Designing a nanobody against a Streptomyces DUF5133 protein

The target, a DUF5133 domain-containing protein from Streptomyces: MLMPNETVITDVLRSYRVQESRMLRDPSDPESRARFQDAAYTLCVLMGRRTPLEAARLAERHLAALRDREGHATTTGEDIVQEPARS

The starting nanobody: EVQLVESGGGLVQPGGSLRLSCAASGFDFEFYIMSWVRQAPGKGLEWVATILAFSGATYYVDSVKGRFTISRDNAKKSLYLQMNSLRAEDTAVYYCARTPPVNLAGRSLGPFDHRGQGTLVTVSS

Structure prediction before any mutation:
């Protein structure tokens, strides 16, 4: 409950980026701007930030951290070397 | 030319219900995120609820969750707030507000760029 799961963050961030791209191709189209507004607002609420840029950066950090925890369960280069110290 | 006219306020007992309405004109209502905000006597503006333009997703301040329902009718250019289980702390002037568009620089959602004159809700203890 404190933080949404990876699937929700991924879907909302993807939607934000898709709608941003569409709006940038036709910035005078009110529908494109409104769709971007919806996606930006949703991302801001999801990530608890006031700007879409800050919300997107936080979302990327959370997804990277979740991926790192999954990779960490299989050991990454970040592990402190306890075994090699025997040699 | 942008106009927002709130109605439906009044005096109600604790535990009662009211339905607020907001008639919009002078802009393409269907393309704007819309919100309700309120101002209790002697206090600043407090955000209450928001409804998105396309998805229709809704968001509420915690103090009203489960009691208030925001809705919209794009064909009628109207925004609504159904308020149930009213409490004395809900006493305020309620405003219908338009959320300004996010610009290309990803600026904050910002303060509301337009709001109406408000409608008074009084919940007597």
């Amino acid at each position: 409950m404190l933080m949404p799961n990876e699937t929700v963050i991924t879907d909302v961030l993807r939607s934000y980026r898709v709608q941003e791209s569409r709006m940038l191709r036709d910035p005078s189209d009110p529908e494109s701007r409104a769709r971007f507004q919806d996606a930006a607002y949703t991302l801001c609420v999801l990530m608890g930030r006031r700007t879409p840029l800050e919300a997107a950066r936080l979302a990327e950090r959370h997804l990277a951290a979740l991926r790192d925890r999954e990779g960490h369960a299989t050991t990454t280069g970040e592990d402190i070397v306890q075994e090699p110290a025997r040699s | 030319e942008v106009q927002l006219v709130e109605s439906g306020g009044g005096l109600v007992q604790p535990g009662g219900s009211l339905r607020l309405s907001c008639a919009a004109s002078g802009f393409d209502f269907e393309f704007y995120i819309m919100s309700w905000v309120r101002q209790a006597p002697g206090k600043g503006l407090e955000w209450v609820a928001t409804i998105l333009a396309f998805s229709g997703a809704t968001y509420y301040v915690d103090s009203v969750k489960g009691r208030f329902t925001i809705s919209r009718d794009n064909a009628k250019k109207s925004l609504y707030l159904q308020m149930n289980s009213l409490r004395a702390e809900d006493t305020a002037v309620y405003y219908c507000a338009r959320t300004p568009p996010v610009n290309l620089a990803g600026r904050s959602l910002g303060p509301f760029d337009h709001r109406g004159q408000g409608t008074l809700v009084t919940v007597s203890s």

The site is mostly helical. Target Tyr41 meets all three of the binder's CDR loops, while target Gln37 and Asp38 hydrogen-bond to the backbones of CDR3 and CDR2, respectively. Numbering is sequential along each chain, not an antibody scheme.

All structures and binding effects here are predicted by computer rather than measured. Each variant mutates the binder and is compared with the reference, the best design so far.

Problem: Tyr59 in CDR2 lies against target Tyr41 and Val45. What does Y59R do?

Solution: Predicted binding is weaker, so the reference stays. Arginine still touches target Val45 and hydrogen-bonds to Tyr41, but this apparently cannot replace the aromatic packing.

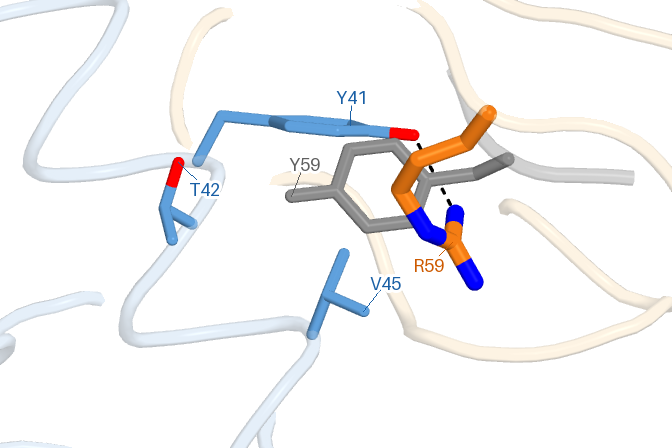
Y59R near target Tyr41, Thr42 and Val45, with the old side chain gray, the new one orange and target residues blue. Here and below, any dashes link polar atoms that lie close in one sampled model; the text goes by what most predictions agree on, which may be fewer bonds.

Problem: In CDR2, Thr50 hydrogen-bonds to target Tyr41, and Leu52 rests on target Asp38 and Tyr41. How do T50E and L52K fare together?

Solution: The pair brings a large predicted loss, and no reliable pose emerges. Burying charges against the target's aromatic ring is probably costly.

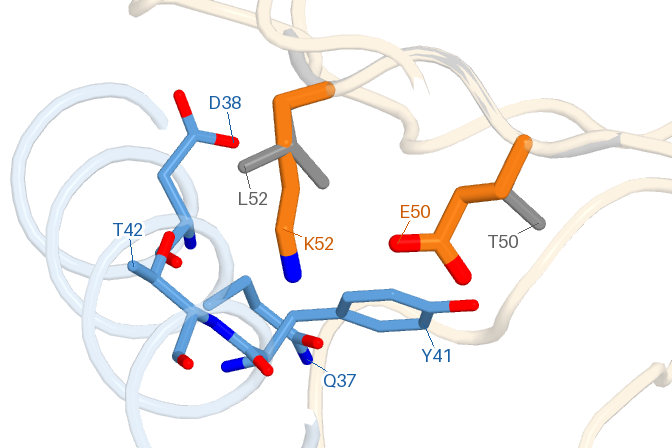
T50E and L52K laid onto the earlier pose, with target Gln37, Asp38, Tyr41 and Thr42.

Problem: L52F enlarges that same leucine, while S108E replaces a CDR3 serine that grazes target Thr51. What follows?

Solution: Predicted binding is far weaker, and the binder's placement is uncertain. A ring at position 52 may crowd the target, though the glutamate could also contribute.

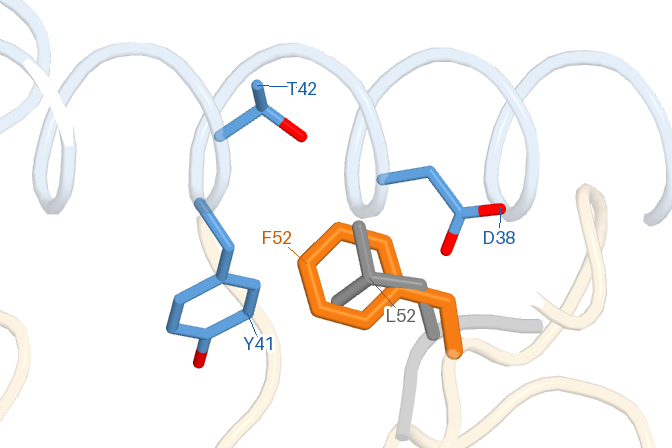
L52F near target Asp38, Tyr41 and Thr42.

Problem: Phe31 in CDR1 covers target Pro30, Glu31 and Ala34. What is the effect of F31I?

Solution: It is predicted to be deleterious. No dependable pose shows why, but a smaller, branched side chain may cover this patch less well than a ring.

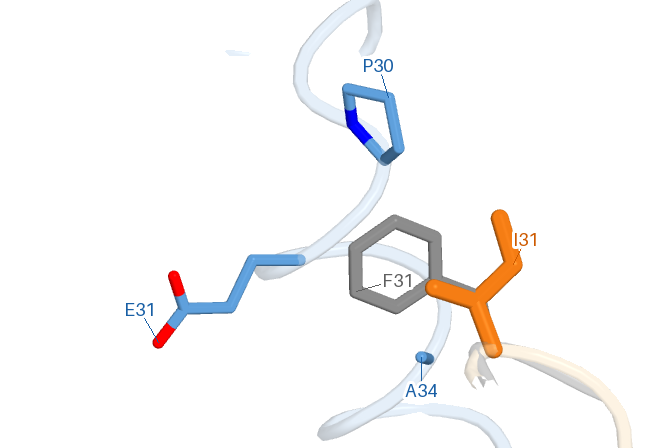
F31I beside target Pro30, Glu31 and Ala34.

Problem: S108G removes the side chain that brushes target Thr51. Does it matter?

Solution: The mutation is predicted to be neutral and is not kept. Glycine only skims target Arg50, Thr51 and Pro52, suggesting that the serine adds little here.

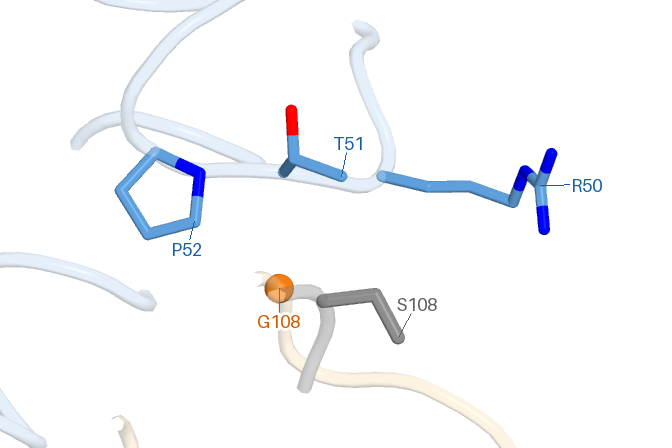
S108G near target Arg50, Thr51 and Pro52.

Problem: The backbone of Ser55 in CDR2 bonds to target Asp38, and Leu109 in CDR3 touches target Tyr41. What about S55T with L109F?

Solution: Predicted binding is stronger, and this variant becomes the reference. Thr55 keeps the backbone bond, while Phe109 spreads across target Ala40, Tyr41, Cys44 and Pro52. The broader nonpolar contact is a plausible cause, although neither mutation is tested alone.

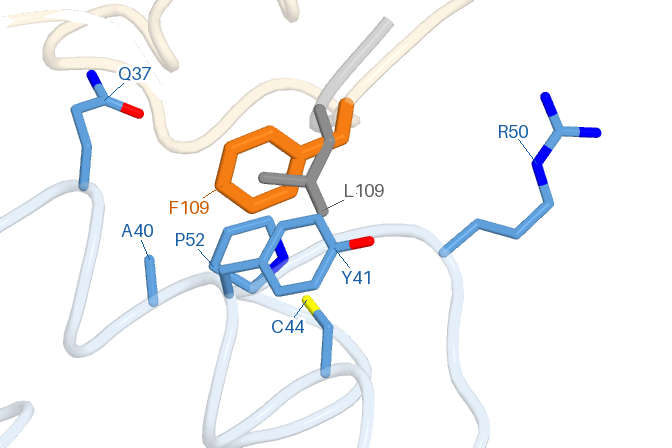
L109F among target Gln37, Ala40, Tyr41, Cys44, Arg50 and Pro52.

Problem: Pro101 in CDR3 just reaches target Gln37. How does P101M compare?

Solution: Predicted binding is about the same, so proline stays. Methionine lies along target Arg33 and Gln37, but the cost of ordering a flexible side chain may offset the added contact.

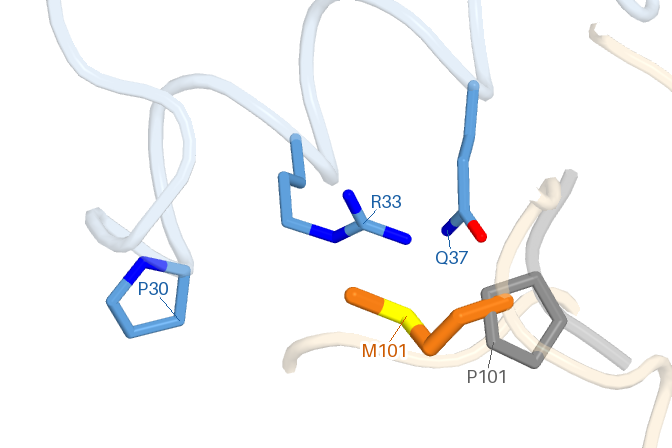
P101M with target Pro30, Arg33 and Gln37.

Problem: Leu52 contacts target Asp38 and Tyr41, and Leu104 in CDR3 meets target Met23. What happens with L52Y and L104Y?

Solution: Together they are predicted to be strongly deleterious, leaving no trustworthy pose. Crowding at position 52 again seems possible, but its share cannot be separated from that of Tyr104.

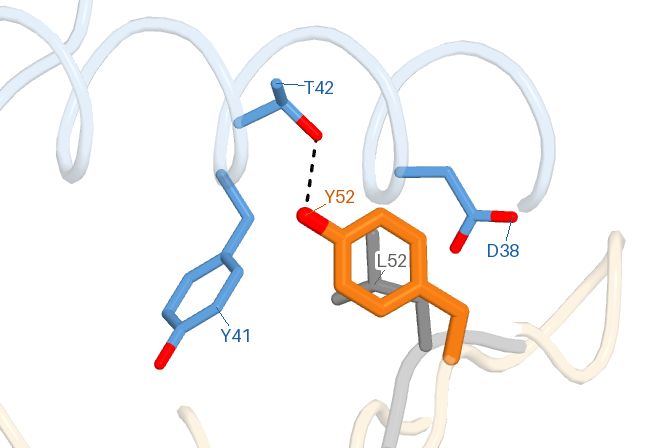
L52Y beside target Asp38, Tyr41 and Thr42.

Problem: Thr50 hydrogen-bonds to target Tyr41, and the backbone of Ala53 in CDR2 to target Asp38. What do T50L and A53K do?

Solution: The predicted loss is large, and the pose is unresolved. Leucine lacks threonine's hydroxyl, and a long lysine might disturb the loop around target Asp38.

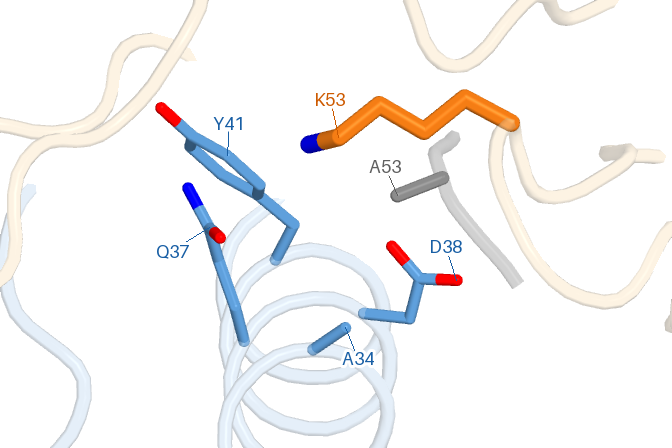
A53K near target Ala34, Gln37, Asp38 and Tyr41.

Problem: Phe31 covers the patch around target Pro30, and Phe109 the one around target Cys44. How does F31M with F109T fare?

Solution: Predicted binding is much weaker. The pose shifts, Met31 only grazes target Glu31 and Ala34, and Thr109 makes no lasting contact. CDR3 also loses packing against target Met23, Gln37 and Thr51, so the two rings may help hold the binder in place.

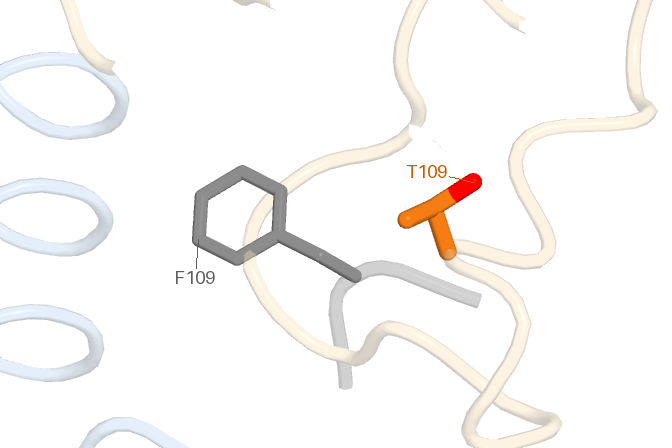
F109T, with the earlier binder laid onto the variant's pose.

Problem: Phe54 in CDR2 leans on target Arg35 and bonds through its backbone to target Asp38, while Gly110 in CDR3 has no stable contact. What comes of F54R with G110N?

Solution: A predicted gain makes this the new reference. Arg54 keeps the backbone bond, touches target Ala34 and Arg35, and forms a salt bridge with target Glu31. That bridge may outweigh repulsion from Arg35. Asn110 has no steady partner on the target, but could contribute indirectly.

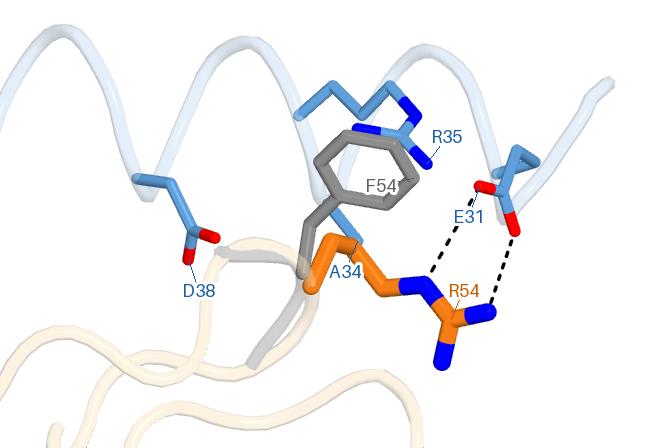
F54R with target Glu31, Ala34, Arg35 and Asp38.

Problem: Pro100 in CDR3 lightly touches target Gln37. What does P100N change?

Solution: It is predicted to be beneficial and joins the reference. Asn100 makes no persistent target contact, so contacts do not explain the result. Replacing a rigid proline may let the loop settle differently.

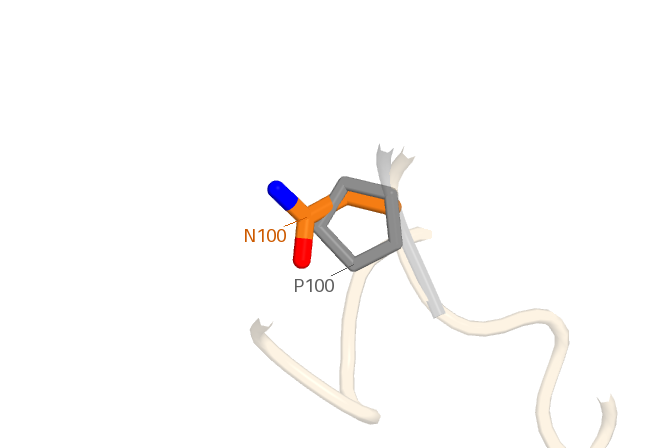
Close-up of P100N in the binder.

Problem: Pro101 now rests on target Gln37, and Leu52 on target Asp38 and Tyr41. What if L52Y is paired with P101L?

Solution: Predicted binding falls sharply, with no convincing pose. Every variant replacing Leu52 fares similarly, which suggests a tight fit there, though each carries a second mutation.

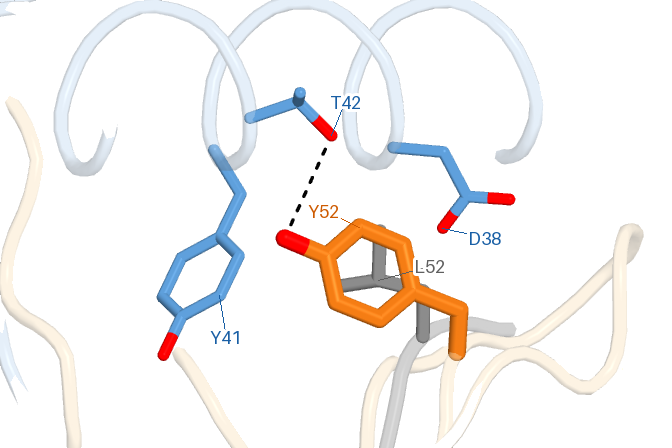
L52Y with target Asp38, Tyr41 and Thr42.

Problem: Thr55 now bonds to target Asp38 through both backbone and side chain. Tyr59 touches target Tyr41 and Val45 and hydrogen-bonds to target Thr42. How do T55S and Y59L compare?

Solution: The result is a predicted loss. Ser55 retains only the backbone bond, and Leu59 keeps the packing without the bond to target Thr42. Either missing hydrogen bond could be responsible.

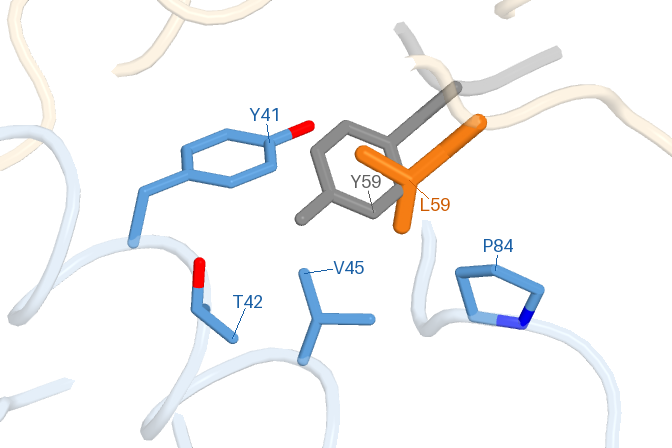
Y59L near target Tyr41, Thr42, Val45 and Pro84.

Problem: Phe31 covers target Pro30, Glu31 and Ala34. Val102 in CDR3 touches target Pro52 and makes a backbone bond to target Gln37. What follows from F31L and V102I?

Solution: The pair is predicted to be strongly deleterious. Leu31 loses contact with target Glu31, and Ile102 merely brushes target Gln37, without the bond or the Pro52 contact. Shape seems to matter even when hydrophobic character is preserved.

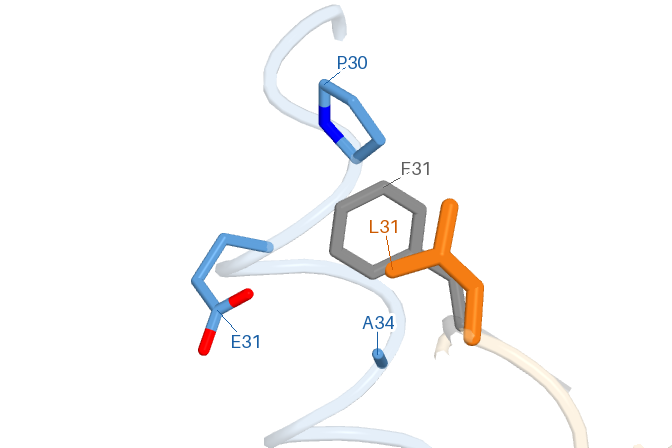
F31L beside target Pro30, Glu31 and Ala34.

Problem: Ser108 now sits against target Arg50. What does S108D do?

Solution: Predicted binding is weaker. Despite the opposite charges, Asp108 forms no salt bridge or other steady target contact. Partly removing water from an unpaired charge may be the cost.

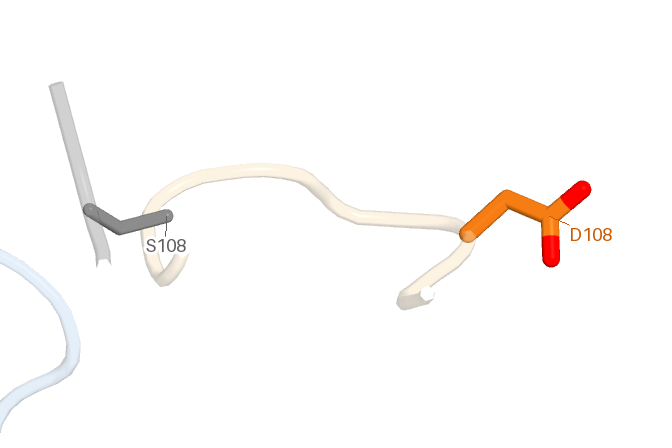
S108D, with the earlier binder laid onto the variant's pose.

Problem: The Ala53 backbone bonds to target Asp38, and Phe109 contacts target Ala40, Tyr41 and Cys44. What about A53R with F109Y?

Solution: A large predicted loss follows, and the binder cannot be placed reliably. Arginine may crowd CDR2, or the added hydroxyl may suit the nonpolar patch poorly.

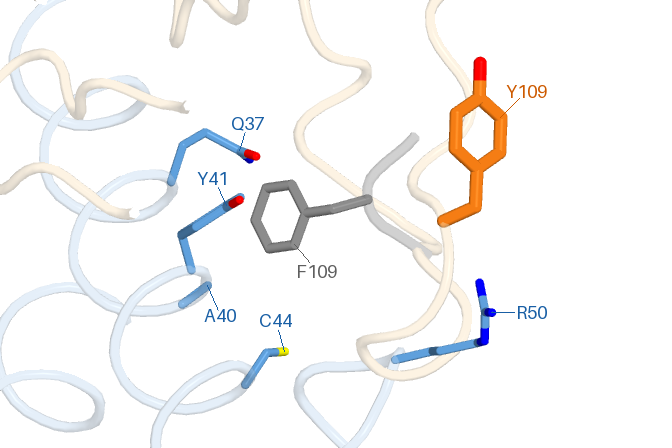
F109Y laid onto the earlier pose, with target Gln37, Ala40, Tyr41, Cys44 and Arg50.

Problem: Thr50 both touches and hydrogen-bonds to target Tyr41. What does T50L do alone?

Solution: Predicted binding is far weaker. Leucine still meets that tyrosine but cannot bond to its hydroxyl, suggesting that this position needs a small, uncharged hydrogen-bonding side chain.

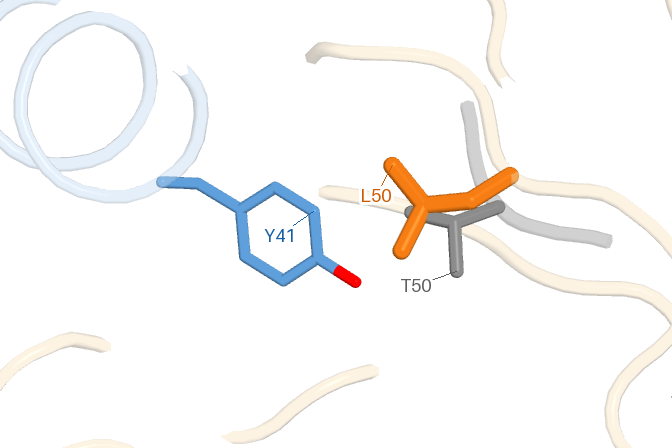
T50L beside target Tyr41.

The best design carries F54R, S55T, P100N, L109F and G110N. Its predicted binding is far stronger than the starting nanobody's, and its interface is modelled with confidence.

Its sequence: EVQLVESGGGLVQPGGSLRLSCAASGFDFEFYIMSWVRQAPGKGLEWVATILARTGATYYVDSVKGRFTISRDNAKKSLYLQMNSLRAEDTAVYYCARTNPVNLAGRSFNPFDHRGQGTLVTVSS

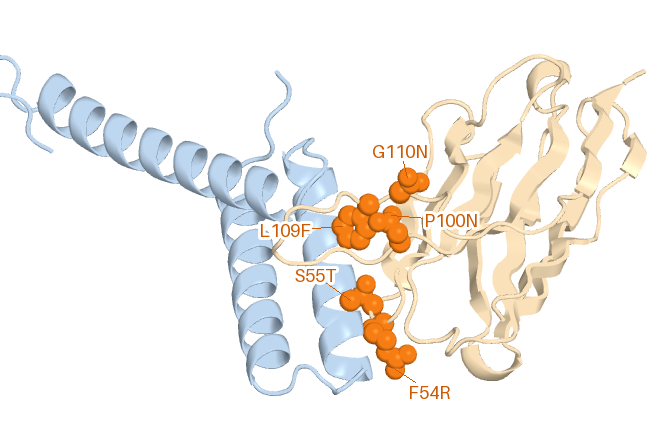
The final complex, with the target pale blue, the binder pale orange and side chains that differ from the start as orange spheres.

The predictions favor a binder that surrounds target Tyr41 with Ile33, Thr50, Leu52, Tyr59 and Phe109, while keeping backbone bonds from positions 53 to 55 to target Asp38 and from Val102 to target Gln37. Single mutations support a small hydroxyl side chain at 50, aromatic rings at 31 and 59, and asparagine over proline at 100. Paired mutations suggest, less firmly, phenylalanine at 109, threonine at 55 and an arginine at 54 facing target Glu31.

They disfavor an acidic residue at 108 and, on paired evidence only, aromatic or charged residues at 52, long basic ones at 53, isoleucine at 102 and hydroxyl-bearing ones at 109.